Target, the ethyl tert-butyl ether degradation protein EthD from Actinomycetes: MIATDTTGSTDRTDRTDRTDPSDPAAAPARFIVLWERPTDPEAFERHYRDVHIPLAGKIPGLRSYAICDNPLPVRGEPYFRVAELRWDTMDDLRVGIASPEGDATAKDVEELQRYAECRSFVLGPFEELLEGLRG

Starting design, a 75-residue minibinder: MSKEELEKMSSAELRELIADLEIQMEKIHKASAELRKEGDASEEMLEALSILYAIASEPTKQIREINEALAKLEQ

The two are predicted to dock like this:
């Protein structure tokens, strides 16, 4: 039966536990925050750990909240921290952002901005440009 | 207002500026809350919030710079 691939979760490569990137409705949605170096890193870290992370952890539907500290610059300005918050879908992200918990987290970004500038953006599905790469 | 201009101001003048900026931020927070009340978690709601956050960026930066100027005056 040629339609045996109707089960989109049966990837026959070593990617079987990954989300199907070819289905935009199933693609994860990500909120990315790029933090510049804080003027008072110790105060920034205390607030981030003690207040910001617990607030963001309450956002509905959130699947992951991860950071990378002091990413190595290749080109352009260096950053102090990259944060990624991830939901299963763009609709889930929008529900999270619209929630009271999302509002509280967004307002708390202003407290962190007393120490550091940030840039942020929302990412939807990535377009794979090179067919045939491993995975 | 430039950092040069802030450094010429008294503590009282700086605190008055912060109070004005906080009123401005409260208006932005109220607009955000109204968007969320109307929000059906739509793409349009997220885009409107993005605009409000962009509007908030300058007053947030100014509050940070004023607090830095106040800290220098007290040292």
């Amino acid at each position: 039966m040629i339609a045996t691939d109707t089960t989109g979760s049966t990837d026959r490569t070593d990617r079987t536990d990954r989300t199907d990137p070819s289905d935009p409705a199933a693609a994860p949605a990500r909120f990315i925050v790029l933090w510049e170096r804080p003027t008072d890193p110790e105060a920034f870290e205390r607030h981030y750990r003690d207040v910001h992370i617990p607030l963001a952890g309450k956002i509905p539907g959130l699947r992951s909240y991860a950071i990378c500290d002091n990413p190595l610059p290749v080109r352009g300005e260096p950053y102090f921290r990259v944060a990624e918050l991830r939901w299963d879908t763009m609709d889930d992200l929008r529900v999270g952002i619209a929630s009271p918990e999302g509002d509280a987290t967004a307002k708390d970004v202003e407290e962190l901005q007393r120490y550091a500038e940030c840039r942020s953006f929302v990412l939807g599905p990535f377009e794979e440009l090179l067919e045939g790469l491993r995975g | 207002m430039s950092k040069e201009e802030l450094e010429k101001m008294s503590s009282a003048e700086l605190r008055e500026l912060i109070a004005d900026l906080e009123i401005q931020m409260e208006k932005i927070h109220k607009a955000s809350a109204e968007l969320r009340k109307e929000g059906d978690a739509s793409e349009e709601m997220l885009e409107a919030l993005s605009i409000l956050y962009a509007i908030a960026s300058e007053p947030t930066k100014q509050i940070r710079e004023i607090n830095e100027a106040l800290a220098k005056l007290e040292q």

The site is a mostly helical stretch of the target from Leu93 to Tyr115, with loop residues Thr39, Ser99, Ala116 and Glu117. One end offers hydrophobic side chains such as Leu93 and Ile97, while the rest is rich in charges, including Asp103, Glu110, Arg114 and Glu117. The binder meets it with its second and third helices and the loop between them.

Every structure and binding effect described here is computed, not measured. Each round makes one mutation in the binder and compares the result with the reference, the leading design at that point.

## Round 1: Arg36→Tyr

Does the binder bind the target better with Arg36→Tyr?

Prediction: No, worse. Arg36, on the second helix, forms a salt bridge with the target's Asp103, hydrogen-bonds to the backbone of Ile97 and rests against Ala98. Tyrosine cannot supply that positive charge, a likely reason for the loss. The variant has no reliable modelled placement, so its contacts are unknown.

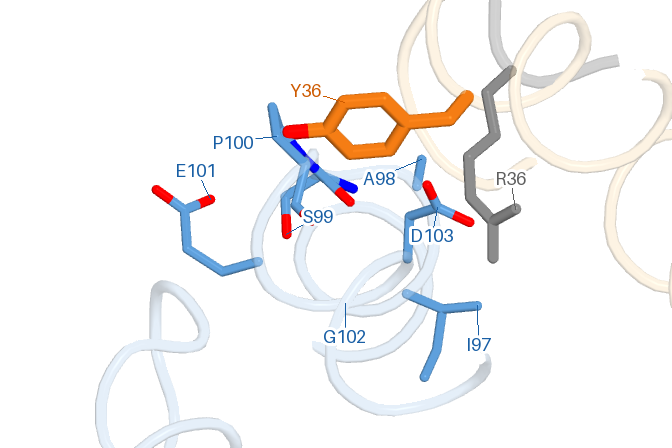
Arg36→Tyr overlaid on the reference pose near Ile97, Ala98 and Asp103, with the old side chain gray, the new one orange and target residues blue. These views use one predicted model apiece and draw its polar contacts as dashes; some don't hold up in repeat predictions, and the text doesn't count them.

## Round 2: His29→Asn

Does binding go down after His29→Asn?

Prediction: Yes, it goes down. His29, also on the second helix, lies against the target's Lys107 and Glu110 and hydrogen-bonds to the latter. Asparagine may be too short to do the same, though this variant's position on the target is too uncertain to tell.

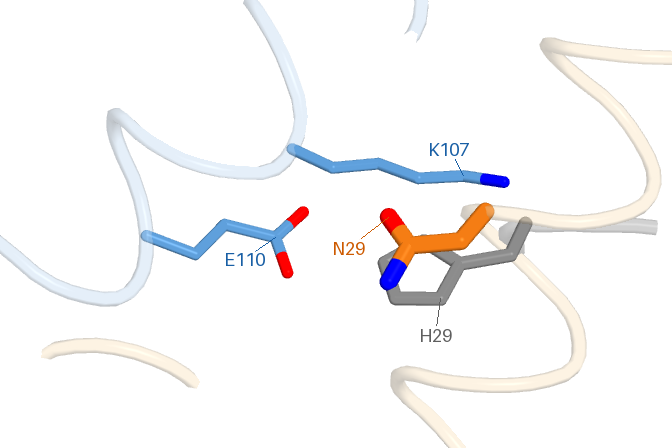
His29→Asn overlaid on the reference pose, with the target's Lys107 and Glu110.

## Round 3: Tyr53→Met

What does Tyr53→Met do to affinity?

Prediction: Affinity increases. On the third helix, Tyr53 presses against the target's Ala106, which methionine only grazes. Elsewhere, binder residues Leu46, Leu49 and Lys61 gain contact with the target's Leu93, Ala98 and Glu117 respectively, while the binder's Met45 leaves Ala98. A slimmer, flexible side chain may let the whole helix settle better. This variant becomes the reference.

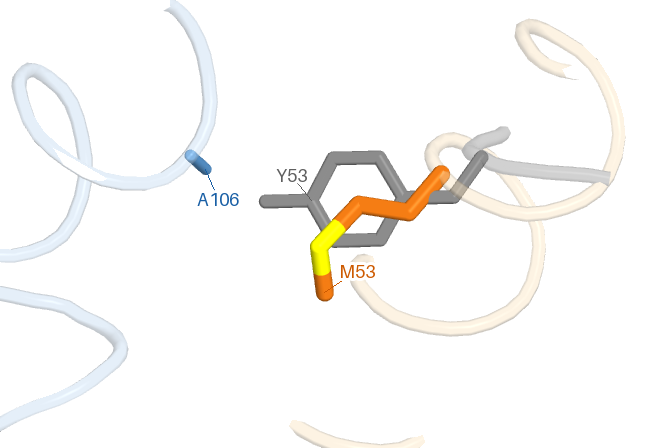
Tyr53→Met beside the target's Ala106.

## Round 4: Thr60→Val

Does Thr60→Val make for tighter binding?

Prediction: Yes, much tighter. Thr60, on the third helix, touches the target's Gln113, whereas valine also reaches Glu110 and Arg114. Trading a hydroxyl for a methyl probably suits the carbon-rich stems of these polar side chains. The binder's Glu22 also gains a salt bridge to the target's Arg114, and Met53 settles onto Ala106. Val60 joins Met53 in the reference.

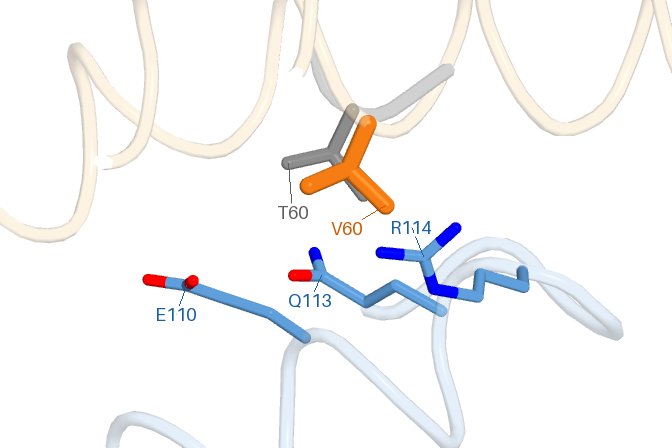
Thr60→Val with the target's Glu110, Gln113 and Arg114.

## Round 5: Ala41→Gly

Does binding weaken after Ala41→Gly?

Prediction: Yes, sharply. From the binder's loop, Ala41 nestles against the target's Arg94 and Val95, but glycine merely brushes Arg94. The binder's Glu22 salt bridge and Met53 contact also disappear. Removing the methyl probably costs both a snug fit and some loop rigidity.

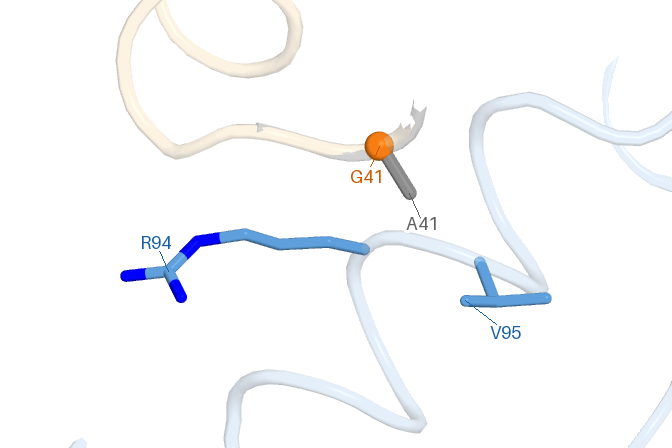
Ala41→Gly beside the target's Arg94 and Val95.

## Round 6: Lys61→Arg

How does Lys61→Arg affect affinity?

Prediction: There is no discernible effect. Lys61, on the third helix, makes a salt bridge with the target's Glu117. Arginine keeps the positive charge and the contact but not the bridge, suggesting that this pairing is dispensable. The reference keeps lysine.

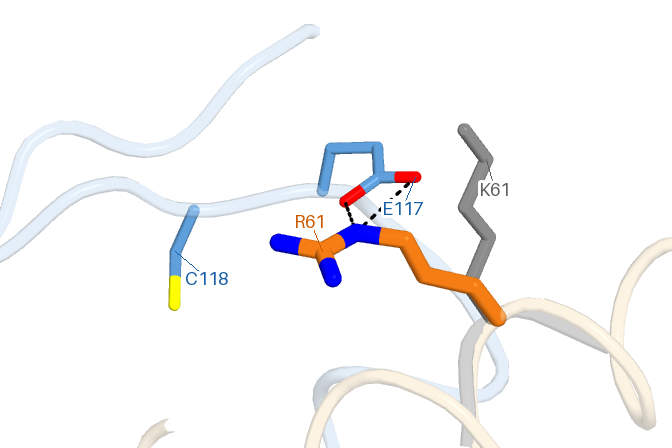
Lys61→Arg near the target's Glu117 and Cys118.

## Round 7: Glu68→Ala

Is binding better with Glu68→Ala?

Prediction: No, about the same. Glu68, late in the third helix, only skims the target's Thr39, and alanine makes no lasting contact. The binder's Lys61 also lets go of the target's Glu117, another sign that this edge is forgiving. Glu68 stays.

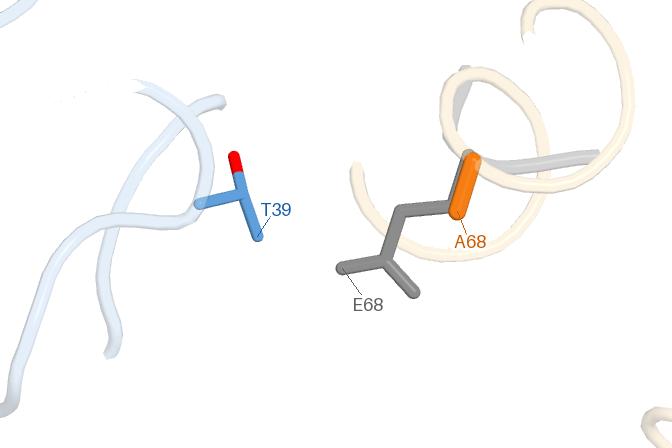
Glu68→Ala near the target's Thr39.

## Round 8: Val60→Pro

Does binding drop after Val60→Pro?

Prediction: No, it goes up instead. Proline keeps valine's contacts with the target's Glu110 and Gln113 but gives up Arg114. Meanwhile, the binder's Ala56 meets the target's Glu110, and Arg64 reaches Thr39. Proline often disrupts helices, but here its compact, nonpolar ring may favor a local shape that fits the target. The reference now carries Met53 and Pro60.

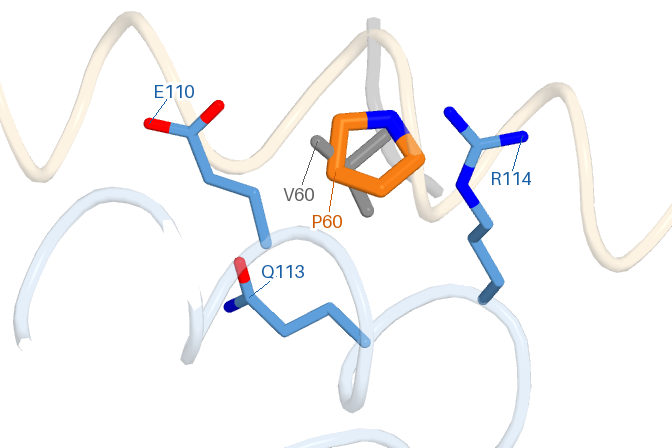
Val60→Pro with the target's Glu110, Gln113 and Arg114.

## Round 9: Ala41→Gly

With Pro60 in place, what does Ala41→Gly do to affinity?

Prediction: Affinity decreases greatly. Alanine's close fit against the target's Arg94 and Val95 gives way to glancing contact with Arg94 and Ala98, and the binder's Met53 again loses the target's Ala106. The loop's methyl seems important in both backgrounds.

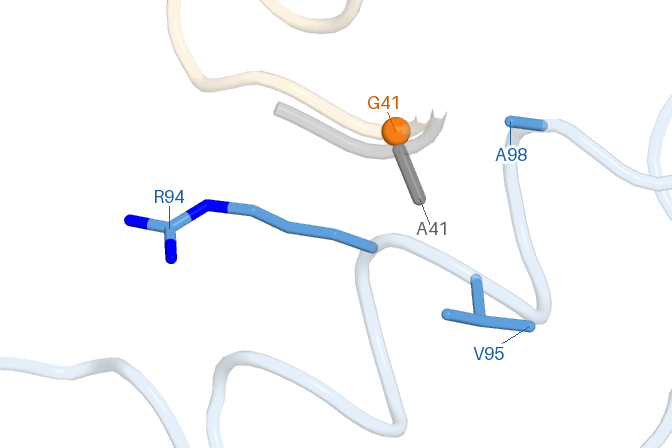
Ala41→Gly with the target's Arg94, Val95 and Ala98.

## Round 10: Lys61→Arg

Does the Pro60 design bind better with Lys61→Arg?

Prediction: No, about the same. As before, arginine stays against the target's Glu117 without lysine's salt bridge. Either positive side chain appears adequate, and lysine remains.

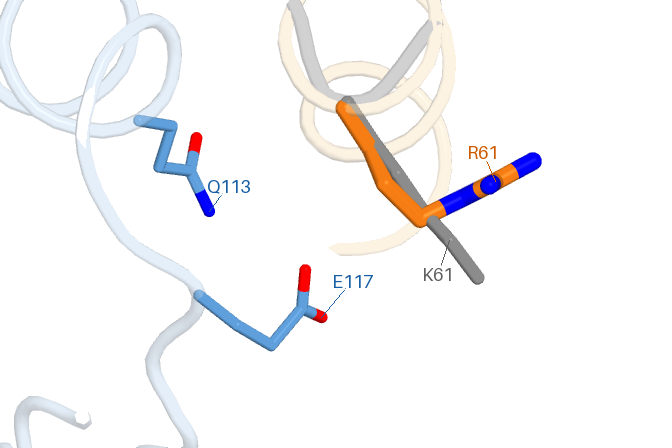
Lys61→Arg near the target's Gln113 and Glu117.

## Round 11: Ser50→Leu

Does binding go down after Ser50→Leu?

Prediction: No, it stays level. Ser50, on the third helix, has no persistent partner, while leucine reaches the target's Val122. The binder's Leu49 and Met53 also pick up the target's Ile97 and Phe31 respectively, but Arg36 loses a hydrogen bond to the target's Ser99 backbone. The added hydrophobic contact brings no clear benefit, so Ser50 stays.

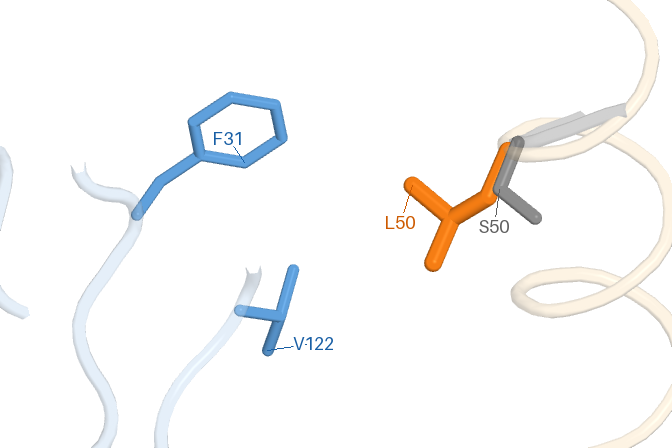
Ser50→Leu with the target's Phe31 and Val122.

## Round 12: Leu21→Asn

What is the effect of Leu21→Asn on affinity?

Prediction: Nothing discernible. Neither side chain engages the target from this spot on the second helix, which probably explains why a polar replacement is tolerated. The reference is unchanged.

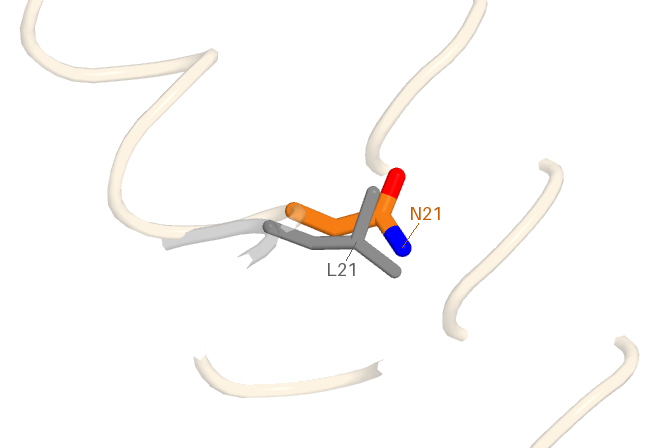
Leu21→Asn, with no target residue close enough to show.

## Round 13: Ala56→Glu

Does the binder hold the target better with Ala56→Glu?

Prediction: No, far worse. Ala56, on the third helix, sits against the target's Glu110. Glutamate keeps that contact but brings negative charges together. Repulsion is the likely cause, perhaps compounded by the extra bulk.

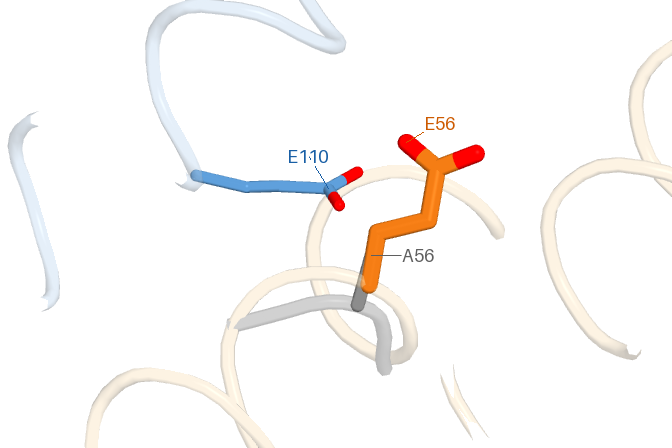
Ala56→Glu beside the target's Glu110.

## Round 14: Pro59→His

Does binding fall after Pro59→His?

Prediction: Yes, steeply. Neither residue makes lasting contact with the target, so direct contacts do not explain this. However, the binder's neighboring Ala56 and Ile63 lose the target's Glu110 and Arg114 respectively. Pro59 may shape the third helix so that these residues can reach their partners.

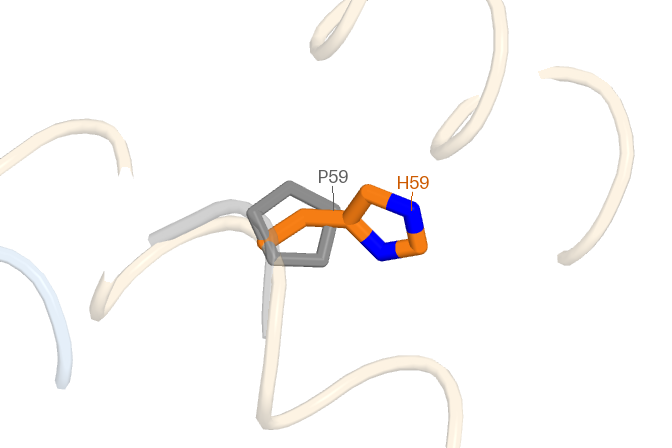
Pro59→His, with no target residue near enough to draw.

## Round 15: Met25→Arg

How does Met25→Arg change affinity?

Prediction: Affinity decreases. In the reference, Met25 on the second helix lightly touches the target's Glu110, Glu111 and Arg114. Arginine forms salt bridges with both glutamates but also comes close to the positive Arg114. That repulsion, along with the cost of shedding water from charged groups, may outweigh the new bridges.

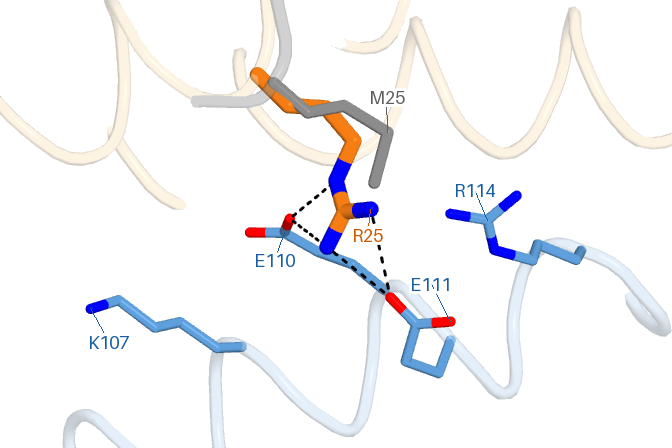
Met25→Arg among the target's Lys107, Glu110, Glu111 and Arg114.

## Round 16: Leu46→Pro

Is binding stronger with Leu46→Pro?

Prediction: No, much weaker. Leu46, early in the third helix, fits against the target's Leu93, Ile97 and Arg94. The proline variant cannot be placed with confidence. It probably lacks the reach to cover this hydrophobic patch and may also distort the helix.

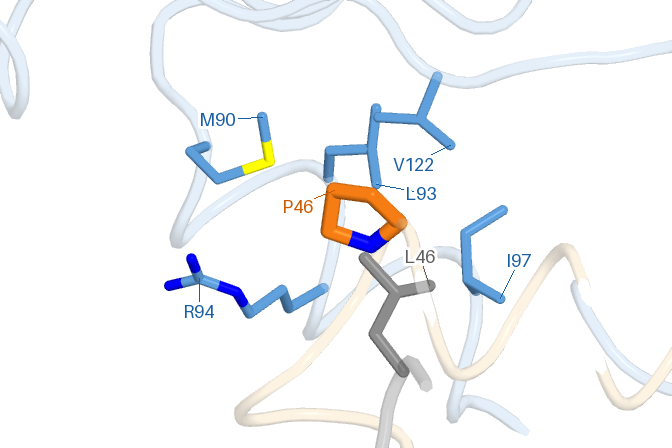
Leu46→Pro overlaid on the reference pose near the target's Leu93, Arg94 and Ile97.

## Round 17: Leu46→Gly

Does binding go down after Leu46→Gly?

Prediction: Yes, it goes down. Glycine gives up leucine's hold on the target's Leu93, Arg94 and Ile97, and the binder's Arg36 loses hydrogen bonds to the target backbone at Ala98 and Ser99. Both replacements point to a need for hydrophobic bulk, though both are also poor helix formers.

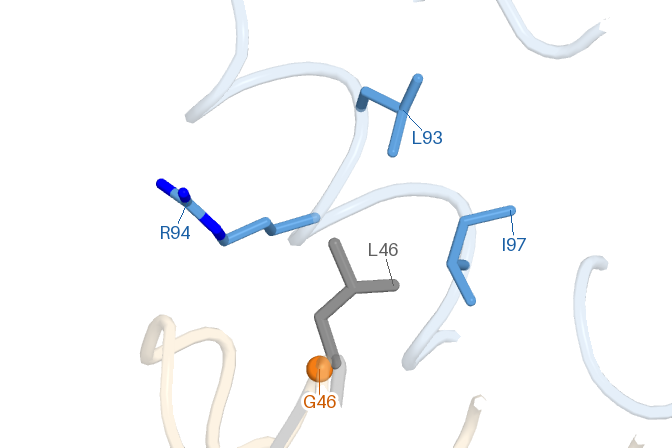
Leu46→Gly with the target's Leu93, Arg94 and Ile97.

## Round 18: His29→Gln

What does His29→Gln do to affinity?

Prediction: It has no discernible effect. Glutamine fits less closely against the target's Glu110 but preserves the hydrogen bond to it and the contact with Lys107. Asparagine, one carbon shorter, fared worse in an earlier background, so reach may matter more than the ring. His29 is retained.

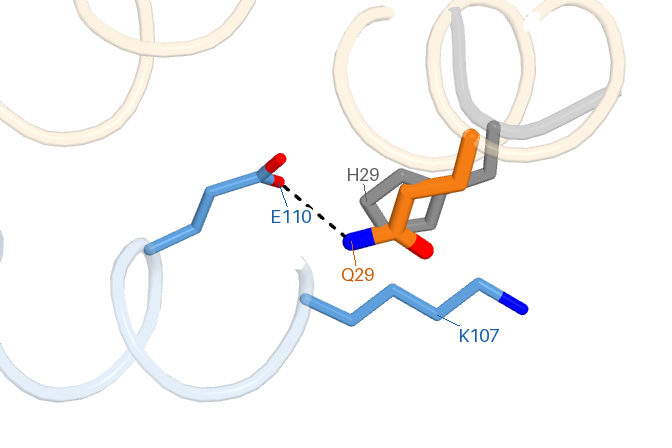
His29→Gln with the target's Lys107 and Glu110.

## Round 19: Arg64→Tyr

Does the binder bind better with Arg64→Tyr?

Prediction: No, far worse. From the third helix, Arg64 lies along the target's Thr39 and the stretch from Arg114 to Glu117, hydrogen-bonding to the Gln113 backbone and forming a salt bridge with Glu117. Tyrosine retains only the contacts with Thr39 and Arg114. A neutral, rigid ring seems unable to replace that long, charged side chain.

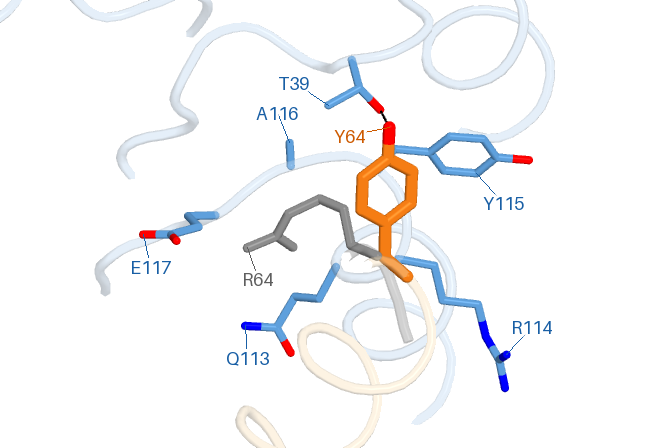
Arg64→Tyr with the target's Thr39 and Gln113 through Glu117.

## What this target wants

The best design overall comes from round 8 and carries Tyr53→Met and Thr60→Pro, the latter by way of valine. Its modelled interface is confident, and it is predicted to bind far better than the starting design.

Final sequence: MSKEELEKMSSAELRELIADLEIQMEKIHKASAELRKEGDASEEMLEALSILMAIASEPPKQIREINEALAKLEQ

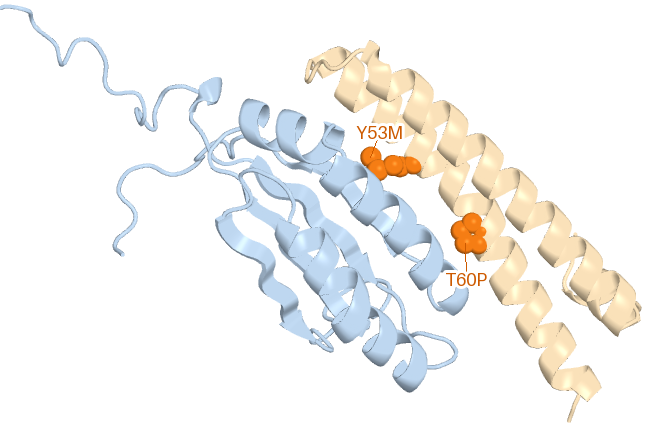
The final complex, with the target pale blue, the binder pale orange and the side chains that differ from the start as orange spheres.

The predictions favor arginines at binder positions 36 and 64, each combining a salt bridge, to the target's Asp103 or Glu117, with hydrogen bonding to the target backbone. At the hydrophobic end, they favor the binder's Leu46 against the target's Leu93 and Ile97, and Ala41 against Arg94 and Val95.

Across the middle, they favor modest nonpolar side chains on the binder: methionine at 53, alanine at 56, and proline or, less so, valine at 60. Pro59 is worth keeping despite its lack of direct contact. Position 29 appears to need a hydrogen-bond donor long enough to reach the target's Glu110, such as histidine or glutamine. Binder positions 21, 50, 61 and 68 tolerate the changes tried without a predicted gain.

The predictions argue against tyrosine in place of either anchoring arginine, glycine at 41, and glycine or proline at 46. They also disfavor adding a charge beside a like charge on the target, as with glutamate at 56 or arginine at 25, even when new salt bridges come with it.